Client: The site combines greasy side chains, charged groups and a strand whose backbone can accept a partner. How does a small protein satisfy all of these? The target is a D-isomer specific 2-hydroxyacid dehydrogenase catalytic domain-containing protein from Bilateria, and the binder is a 76-residue minibinder.

Target: MNGPMHPRPLVALLDGRDCTVEMPILKDLATVAFCDAQSTQEIHEKVLNEAVGAMMYHTITLTREDLEKFKALRIIIRIGSGYDNIDIKAAGELGNAPIFTEL

Starting design: QIFVIIFVIPKGKNEEKVRRRMLRIAAEAIPKMQEIDEEAEEEEDGDSEEARARRRRRMARVIRELAEERRRLLAQ

Structure prediction before any mutation:
């Protein structure tokens, strides 16, 4: 079960508006879940529990409560300008890790 | 636990090139993070404070490399 398997990491595209540029880059490196969500309530529980990475644009908002739902998340890639739709302070605190301020 | 790295790819002259390059580098970092997690799960005392600290340091190194590359790309 665990010895011979190399499961690809799960990456979630949260508000999947424009991902056709990203998919050719990612398909060999990760399993991509297309959530097409406006809120974390629309995201399947398996994705919330297992996603290691997330890609997102501006149409979904991630509050502290939302971020707490992601159990395995390590990296968020915010595509576009700004990051007002992400509570980055909460994200750093939940990660229990140094905040990388070069955002 | 969430180890959060947020890479904002701002609009600009080379936005699309920076976006593509950064996405590839970030995507290549994900398997490295998975390897760190897998190796930590194989440790006999993986829940110890020492094991957790090692895992955090290895993750932080991967994250720092991504942040440095983003800075280089944005400076071009």
């Amino acid at each position: 079960m665990n010895g011979p398997m190399h499961p690809r990491p799960l990456v979630a595209l949260l508000d999947g508006r424009d991902c056709t540029v990203e998919m050719p880059i990612l398909k060999d490196l990760a399993t991509v879940a297309f959530c097409d969500a406006q809120s974390t309530q629309e995201i399947h529980e398996k994705v919330l529990n297992e996603a290691v990475g997330a890609m997102m644009y501006h149409t979904i908002t991630l509050t502290r409560e939302d971020l707490e739902k992601f159990k395995a998340l390590r990296i968020i890639i915010r595509i576009g300008s700004g990051y007002d739709n992400i509570d980055i302070k909460a994200a750093g605190e939940l990660g229990n890790a140094p905040i990388f301020t070069e955002l | 636990q969430i180890f959060v790295i947020i890479f904002v790819i701002p609009k600009g002259k080379n936005e699309e090139k920076v976006r593509r390059r950064m996405l590839r580098i970030a995507a290549e970092a994900i398997p490295k993070m998975q390897e760190i997690d897998e190796e930590a799960e194989e440790e006999e005392d993986g829940d110890s404070e020492e094991a957790r600290a090692r895992r955090r340091r290895r993750m932080a190194r991967v994250i720092r490399e991504l942040a440095e590359e983003r800075r280089r790309l944005l400076a071009q």

Consultant: The starting binder lays its strand along target Ile76 to Arg78, with helices alongside. Every structure and outcome here is computed, and none has experimental confirmation. Each candidate is compared with the working design, the best so far.

Client: What do Val4Ala and Arg24Gln do in the binder?

Consultant: The pair is computed to be about neutral, though the candidate's placement is uncertain. Alanine offers less surface than Val4, which rests against target Ile76 and Ala91, while Arg24 only grazes target Ile25. The working design stays.

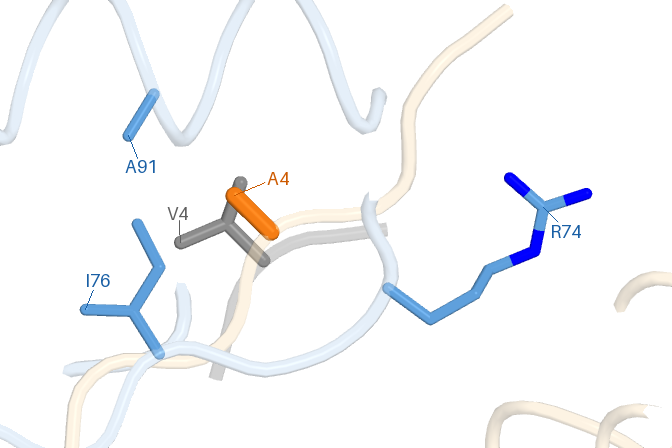
Val4Ala beside target Arg74, Ile76 and Ala91, with the old side chain gray, the new one orange and target residues blue. Each close-up shows one of several predicted models, with close polar atoms joined by dashes; the description keeps to bonds found in a majority of the models.

Client: What about Val4Glu, Ile5Pro and Gln34Pro?

Consultant: Together they are computed to be unfavorable, with no reliable binding arrangement. Binder Ile5 makes a backbone hydrogen bond with target Ile76, and proline lacks the amide hydrogen for strand pairing. Charge beside target Ile76 or proline in the binder's helix could also hurt.

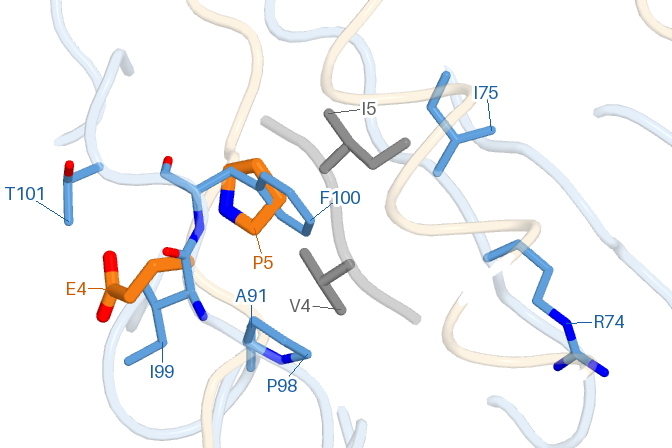
Ile5Pro and Val4Glu, laid onto the earlier pose, near target Arg74, Ile75 and Ala91.

Client: And Arg20Pro, Arg24Phe and Met33Tyr?

Consultant: This set is computed to be unfavorable, and its position on the target is unresolved. The original residues only brush target Val21, Ile25 and Arg74, so lost contacts explain little. Proline may disturb the binder's first helix.

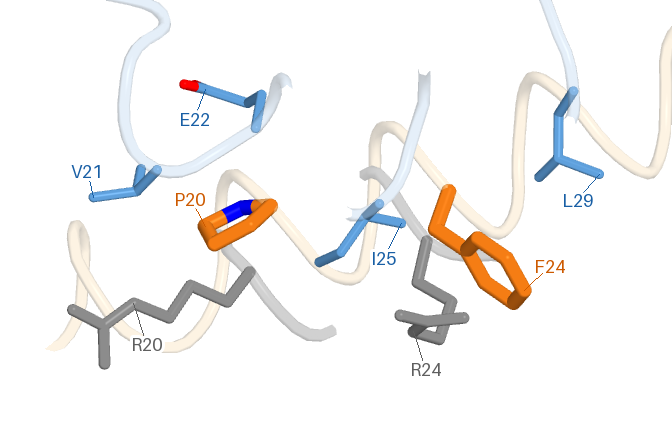
Arg20Pro and Arg24Phe near target Val21, Glu22, Ile25 and Leu29.

Client: How does Leu66Ile fare?

Consultant: It is computed to be essentially neutral. Binder Leu66 skims target Ile75, and isoleucine keeps no consistent contact, so little seems to be at stake.

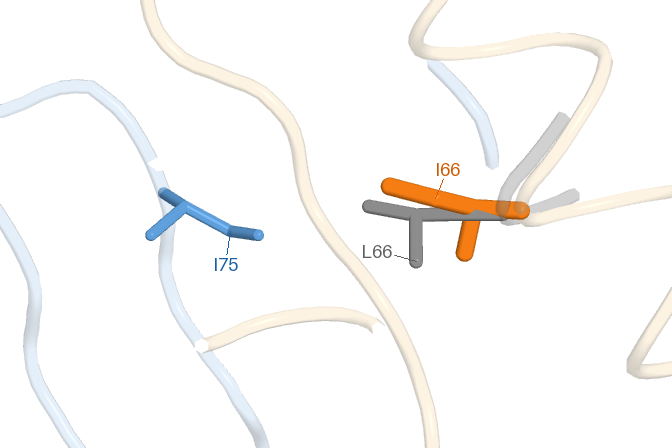
Leu66Ile beside target Ile75.

Client: What follows from Arg19His with Arg70Asn?

Consultant: The combination is computed to be unfavorable, and no dependable pose emerges. Binder Arg19 is marginal to target Glu22 and Ile79, but Arg70 hydrogen-bonds to the backbone of target Glu102. Asparagine may be too short to replace it.

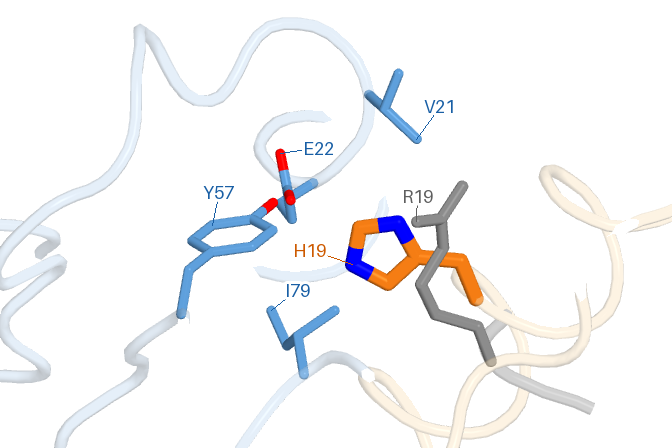
Arg19His near target Val21, Glu22 and Ile79.

Client: What happens with Val4His and Ile5Phe?

Consultant: They are computed to be strongly favorable, and both enter the working design. Binder Phe5 keeps isoleucine's contacts with target Ile75 and Ile76, adds a backbone bond to Arg74 and reaches Phe100. His4 makes only light contacts where valine sat snugly. Binder Arg24 also gains a salt bridge to target Asp28. The aromatic ring plausibly fills the nonpolar surface better, but neither swap is isolated.

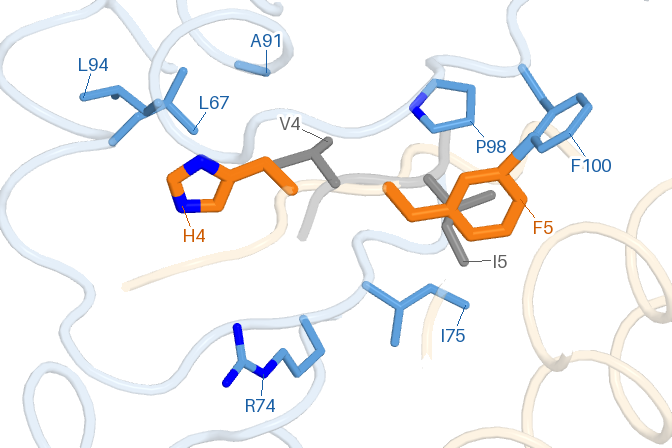
Ile5Phe and Val4His among target Arg74, Ile75, Ala91 and Phe100.

Client: What does Ile9Asn do?

Consultant: The swap is computed to be strongly unfavorable, leaving the placement in doubt. Binder Ile9 lies against target Ile77 and Ile79 while its backbone pairs with Arg78 and Gly80. A polar amide probably suits those greasy neighbors poorly.

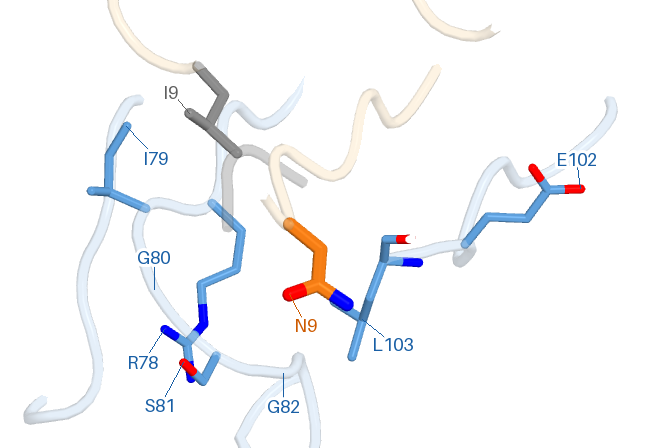
Ile9Asn, laid onto the earlier pose, beside target Arg78, Ile79 and Gly80.

Client: And Leu74Ala, in the binder's second helix?

Consultant: That is computed to be very unfavorable. Neither side chain touches the target consistently, so the contacts don't explain it. Leucine might support the binder's own fold.

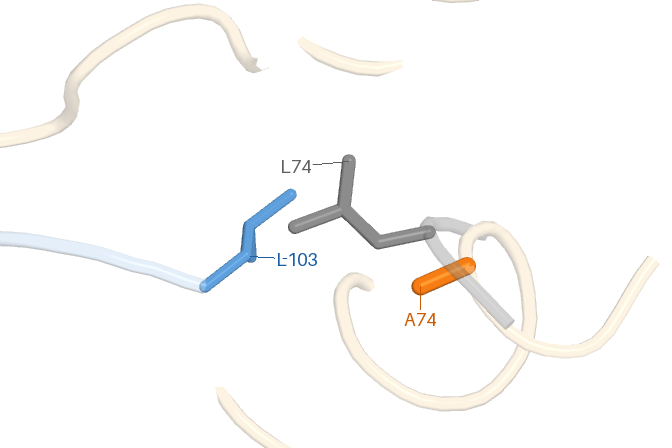
Leu74Ala with target Leu103.

Client: How about His4Thr, Phe5Leu and Arg70Phe?

Consultant: The trio is computed to be markedly unfavorable. Binder Thr4 settles against target Ile76, but Leu5 loses phenylalanine's backbone bonds and its contact with target Phe100. Binder Phe70 gives up the bond to target Glu102, and the salt bridge from binder Arg24 to target Asp28 disappears. Several anchors loosen together, so blame can't be assigned.

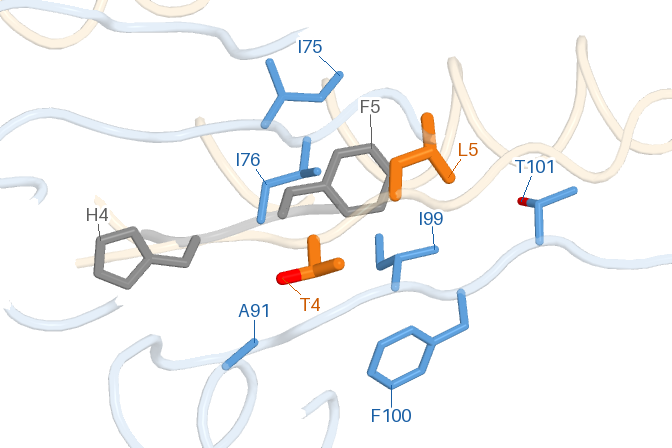
Phe5Leu and His4Thr near target Ile75, Ile76 and Phe100, with the old binder laid onto the new pose.

Client: What comes of Ala26Lys?

Consultant: It is computed to be strongly unfavorable, with no trustworthy pose. Binder Ala26 sits against target Ile77, and a long, charged lysine probably crowds that nonpolar spot.

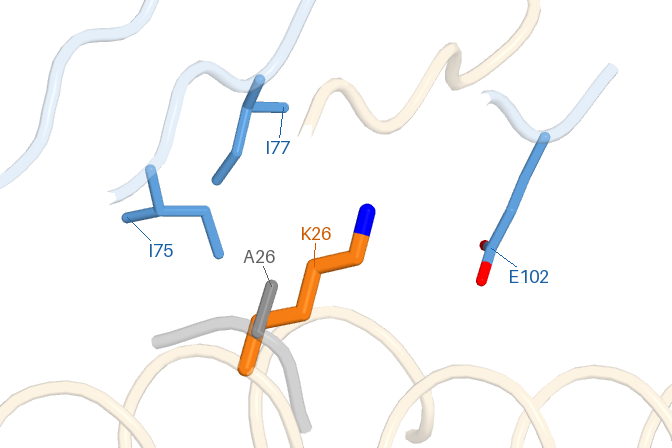
Ala26Lys near target Ile75, Ile77 and Glu102.

Client: And Ile2Asn, Ile6Phe and Met59Asn?

Consultant: These are computed to be highly unfavorable, and the docking becomes uncertain. Binder Ile6 nestles among target Ile76, Ile86, Ile88 and Ile99, where a rigid ring may not fit. The asparagines also replace Met59, which leans on target Arg74, and the loosely placed Ile2, so the cause is unclear.

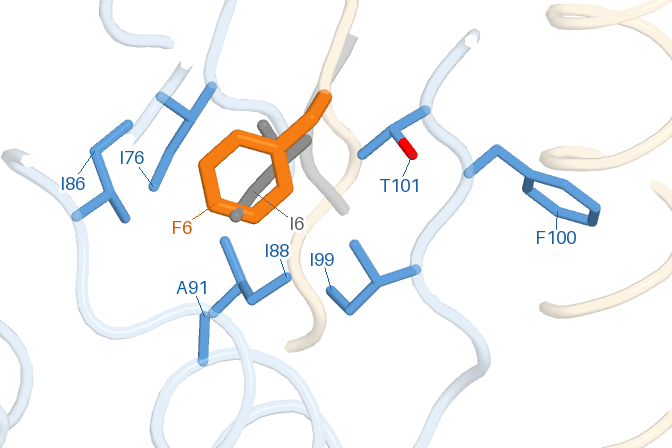
Ile6Phe among target Ile76, Ile86, Ile88 and Ile99.

Client: What about Arg70Gln alone?

Consultant: By itself it is computed to be strongly unfavorable. The hydrogen bond to the target Glu102 backbone goes, and glutamine finds no lasting substitute. Arginine's reach and positive charge seem to matter, consistent with the earlier asparagine and phenylalanine candidates.

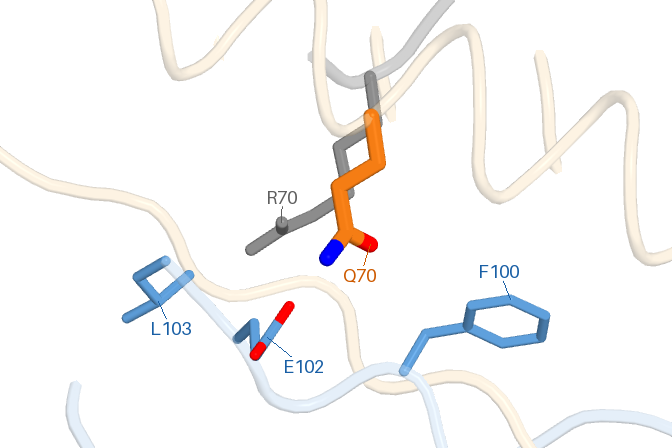
Arg70Gln near target Phe100, Glu102 and Leu103.

Client: How does Ile6His turn out?

Consultant: The effect is computed to be sharply unfavorable. Histidine leaves the target's isoleucine cluster for Arg78, Ser81 and Tyr83, bonding to the backbones of Gly80 and Gly82. The binder shifts, and its Ile63 loses target Phe100. New hydrogen bonds apparently don't repay the lost hydrophobic fit.

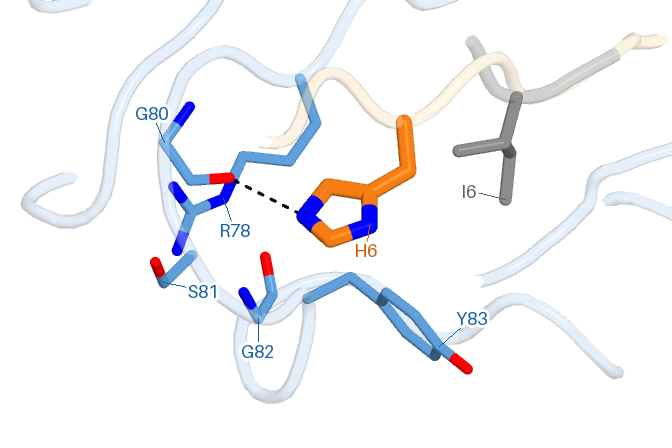
Ile6His near target Arg78, Gly80, Gly82 and Tyr83, with the old binder laid onto the new pose.

Client: What do Ile2Leu, Ile9Val and Arg19Tyr give?

Consultant: They are computed to be favorable, and all join the working design. Binder Leu2 rests on target Arg74, which isoleucine only grazed. Val9 loses target Ile77 but keeps Ile79 and the backbone pairing. Tyr19 lies against target Val21 and Glu22 and hydrogen-bonds to the latter, where arginine had no stable contact. Binder Lys11 also gains a salt bridge to target Glu22. The credit belongs to the set.

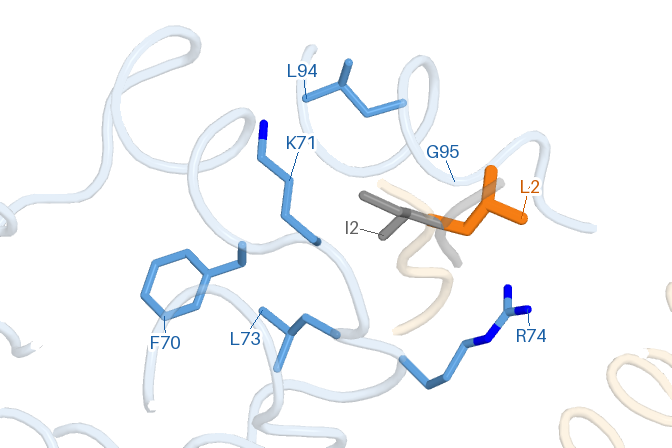
Ile2Leu near target Lys71, Leu73, Arg74 and Leu94.

Client: And Val9Asp with Asp37Trp?

Consultant: This pair is computed to be strongly unfavorable, without a credible pose. Aspartate puts a charge where binder Val9 meets target Ile79, and tryptophan cannot keep binder Asp37's salt bridge to target Arg74. Either could be responsible.

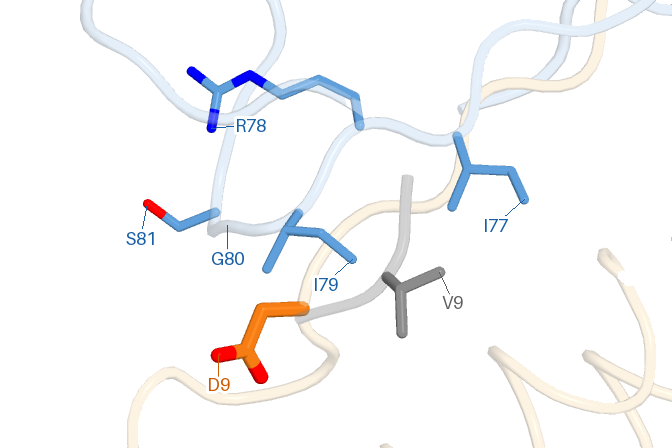
Val9Asp, laid onto the earlier pose, near target Ile77, Arg78 and Ile79.

Client: What about Leu23Glu and Met33Lys?

Consultant: Those too are computed to be very unfavorable, and the placement is unreliable. Binder Leu23 contacts target Glu22 and Ile25, while Met33 contacts target Arg74 and Ile75. Each swap trades nonpolar surface for a like charge beside a charged target residue, which may repel.

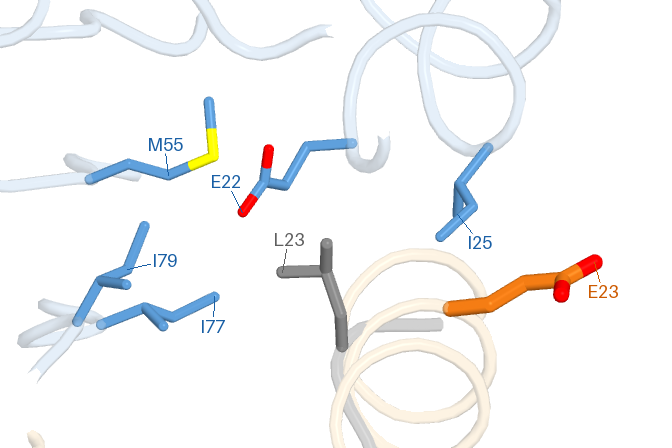
Leu23Glu near target Glu22, Ile25 and Ile77.

Client: What is the effect of Pro31Val?

Consultant: It is computed to be favorable, and is carried forward. Both residues touch target Pro9. Elsewhere, binder Ile6 gains target Thr101, Ala27 gains target Leu29, and Gln1 gains a hydrogen bond with target Arg74, though Val8 loses target Leu103. Removing proline may let the helix seat better.

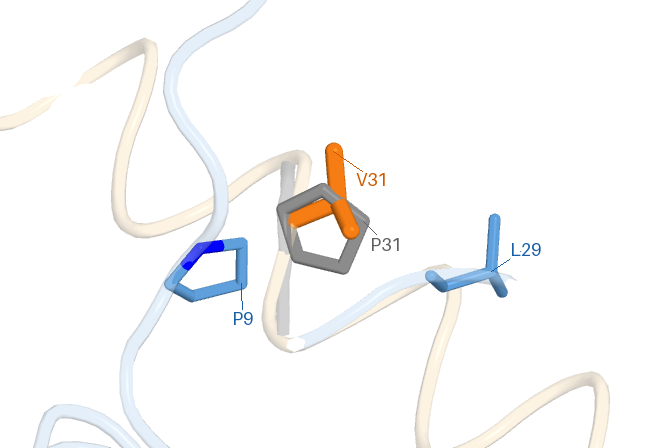
Pro31Val near target Pro9 and Leu29.

Client: How do Leu2Phe and Glu28Val fare?

Consultant: Their net effect is computed to be neutral, so the working design stands. Binder Leu2 touches target Lys71 and pairs with the backbones of Arg74 and Leu94, whereas phenylalanine only skims that area. Val28 loosens glutamate's contact with target Leu29. Binder Phe5 gains target Pro98, perhaps compensating.

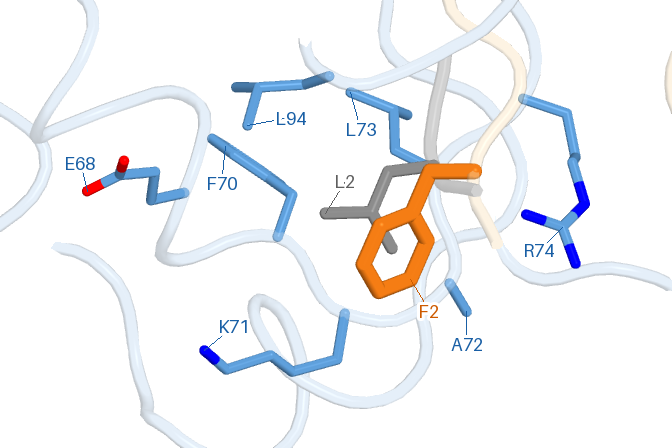
Leu2Phe near target Lys71, Leu73, Arg74 and Leu94.

Client: And Ile6Gln?

Consultant: That swap is computed to be strongly unfavorable. Glutamine abandons the target's isoleucine cluster for Gly82, Tyr83 and Leu103, bonding to the Gly82 backbone. Binder Phe5 and Phe7 lose backbone bonds to target Arg74 and Ile76, respectively. As with histidine, a polar group here seems to unsettle the strand.

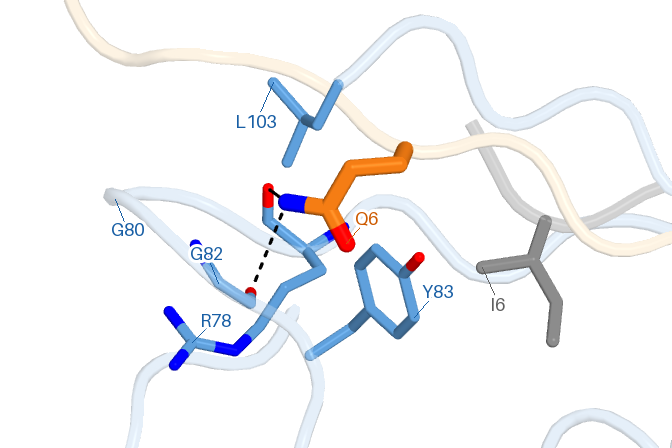
Ile6Gln near target Gly82, Tyr83 and Leu103, with the old binder laid onto the new pose.

Client: Which design is best overall?

Consultant: The one carrying Ile2Leu, Val4His, Ile5Phe, Ile9Val, Arg19Tyr and Pro31Val. Its interface is confidently modelled and is computed to be far more favorable than the start.

Final design: QLFHFIFVVPKGKNEEKVYRRMLRIAAEAIVKMQEIDEEAEEEEDGDSEEARARRRRRMARVIRELAEERRRLLAQ

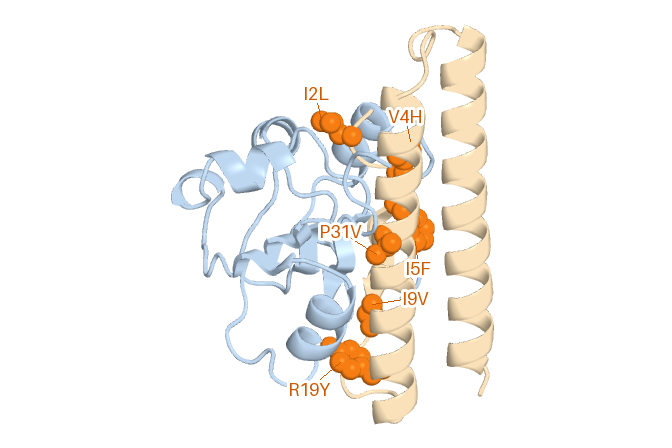
The final complex, with the target pale blue, the binder pale orange and side chains that differ from the start as orange spheres.

Client: So what does this target want from a binder?

Consultant: The predictions favor a strand paired with the target backbone from Arg74 to Gly80. It carries isoleucine at binder position 6 for the target's isoleucine cluster, and a branched nonpolar residue at 9 against target Ile79. Phenylalanine at 5 reaches target Phe100, though its support comes from combined swaps.

On the binder's helices, they favor alanine at 26, valine over proline at 31, arginine at 70 for target Glu102, and leucine at 74 despite its lack of steady contact. Less firmly, they support Tyr19 beside target Glu22, nonpolar residues at 23 and 33, and Asp37 opposite target Arg74. They argue against polar side chains at 6 and 9, lysine at 26 and, tentatively, new prolines in the strand or first helix.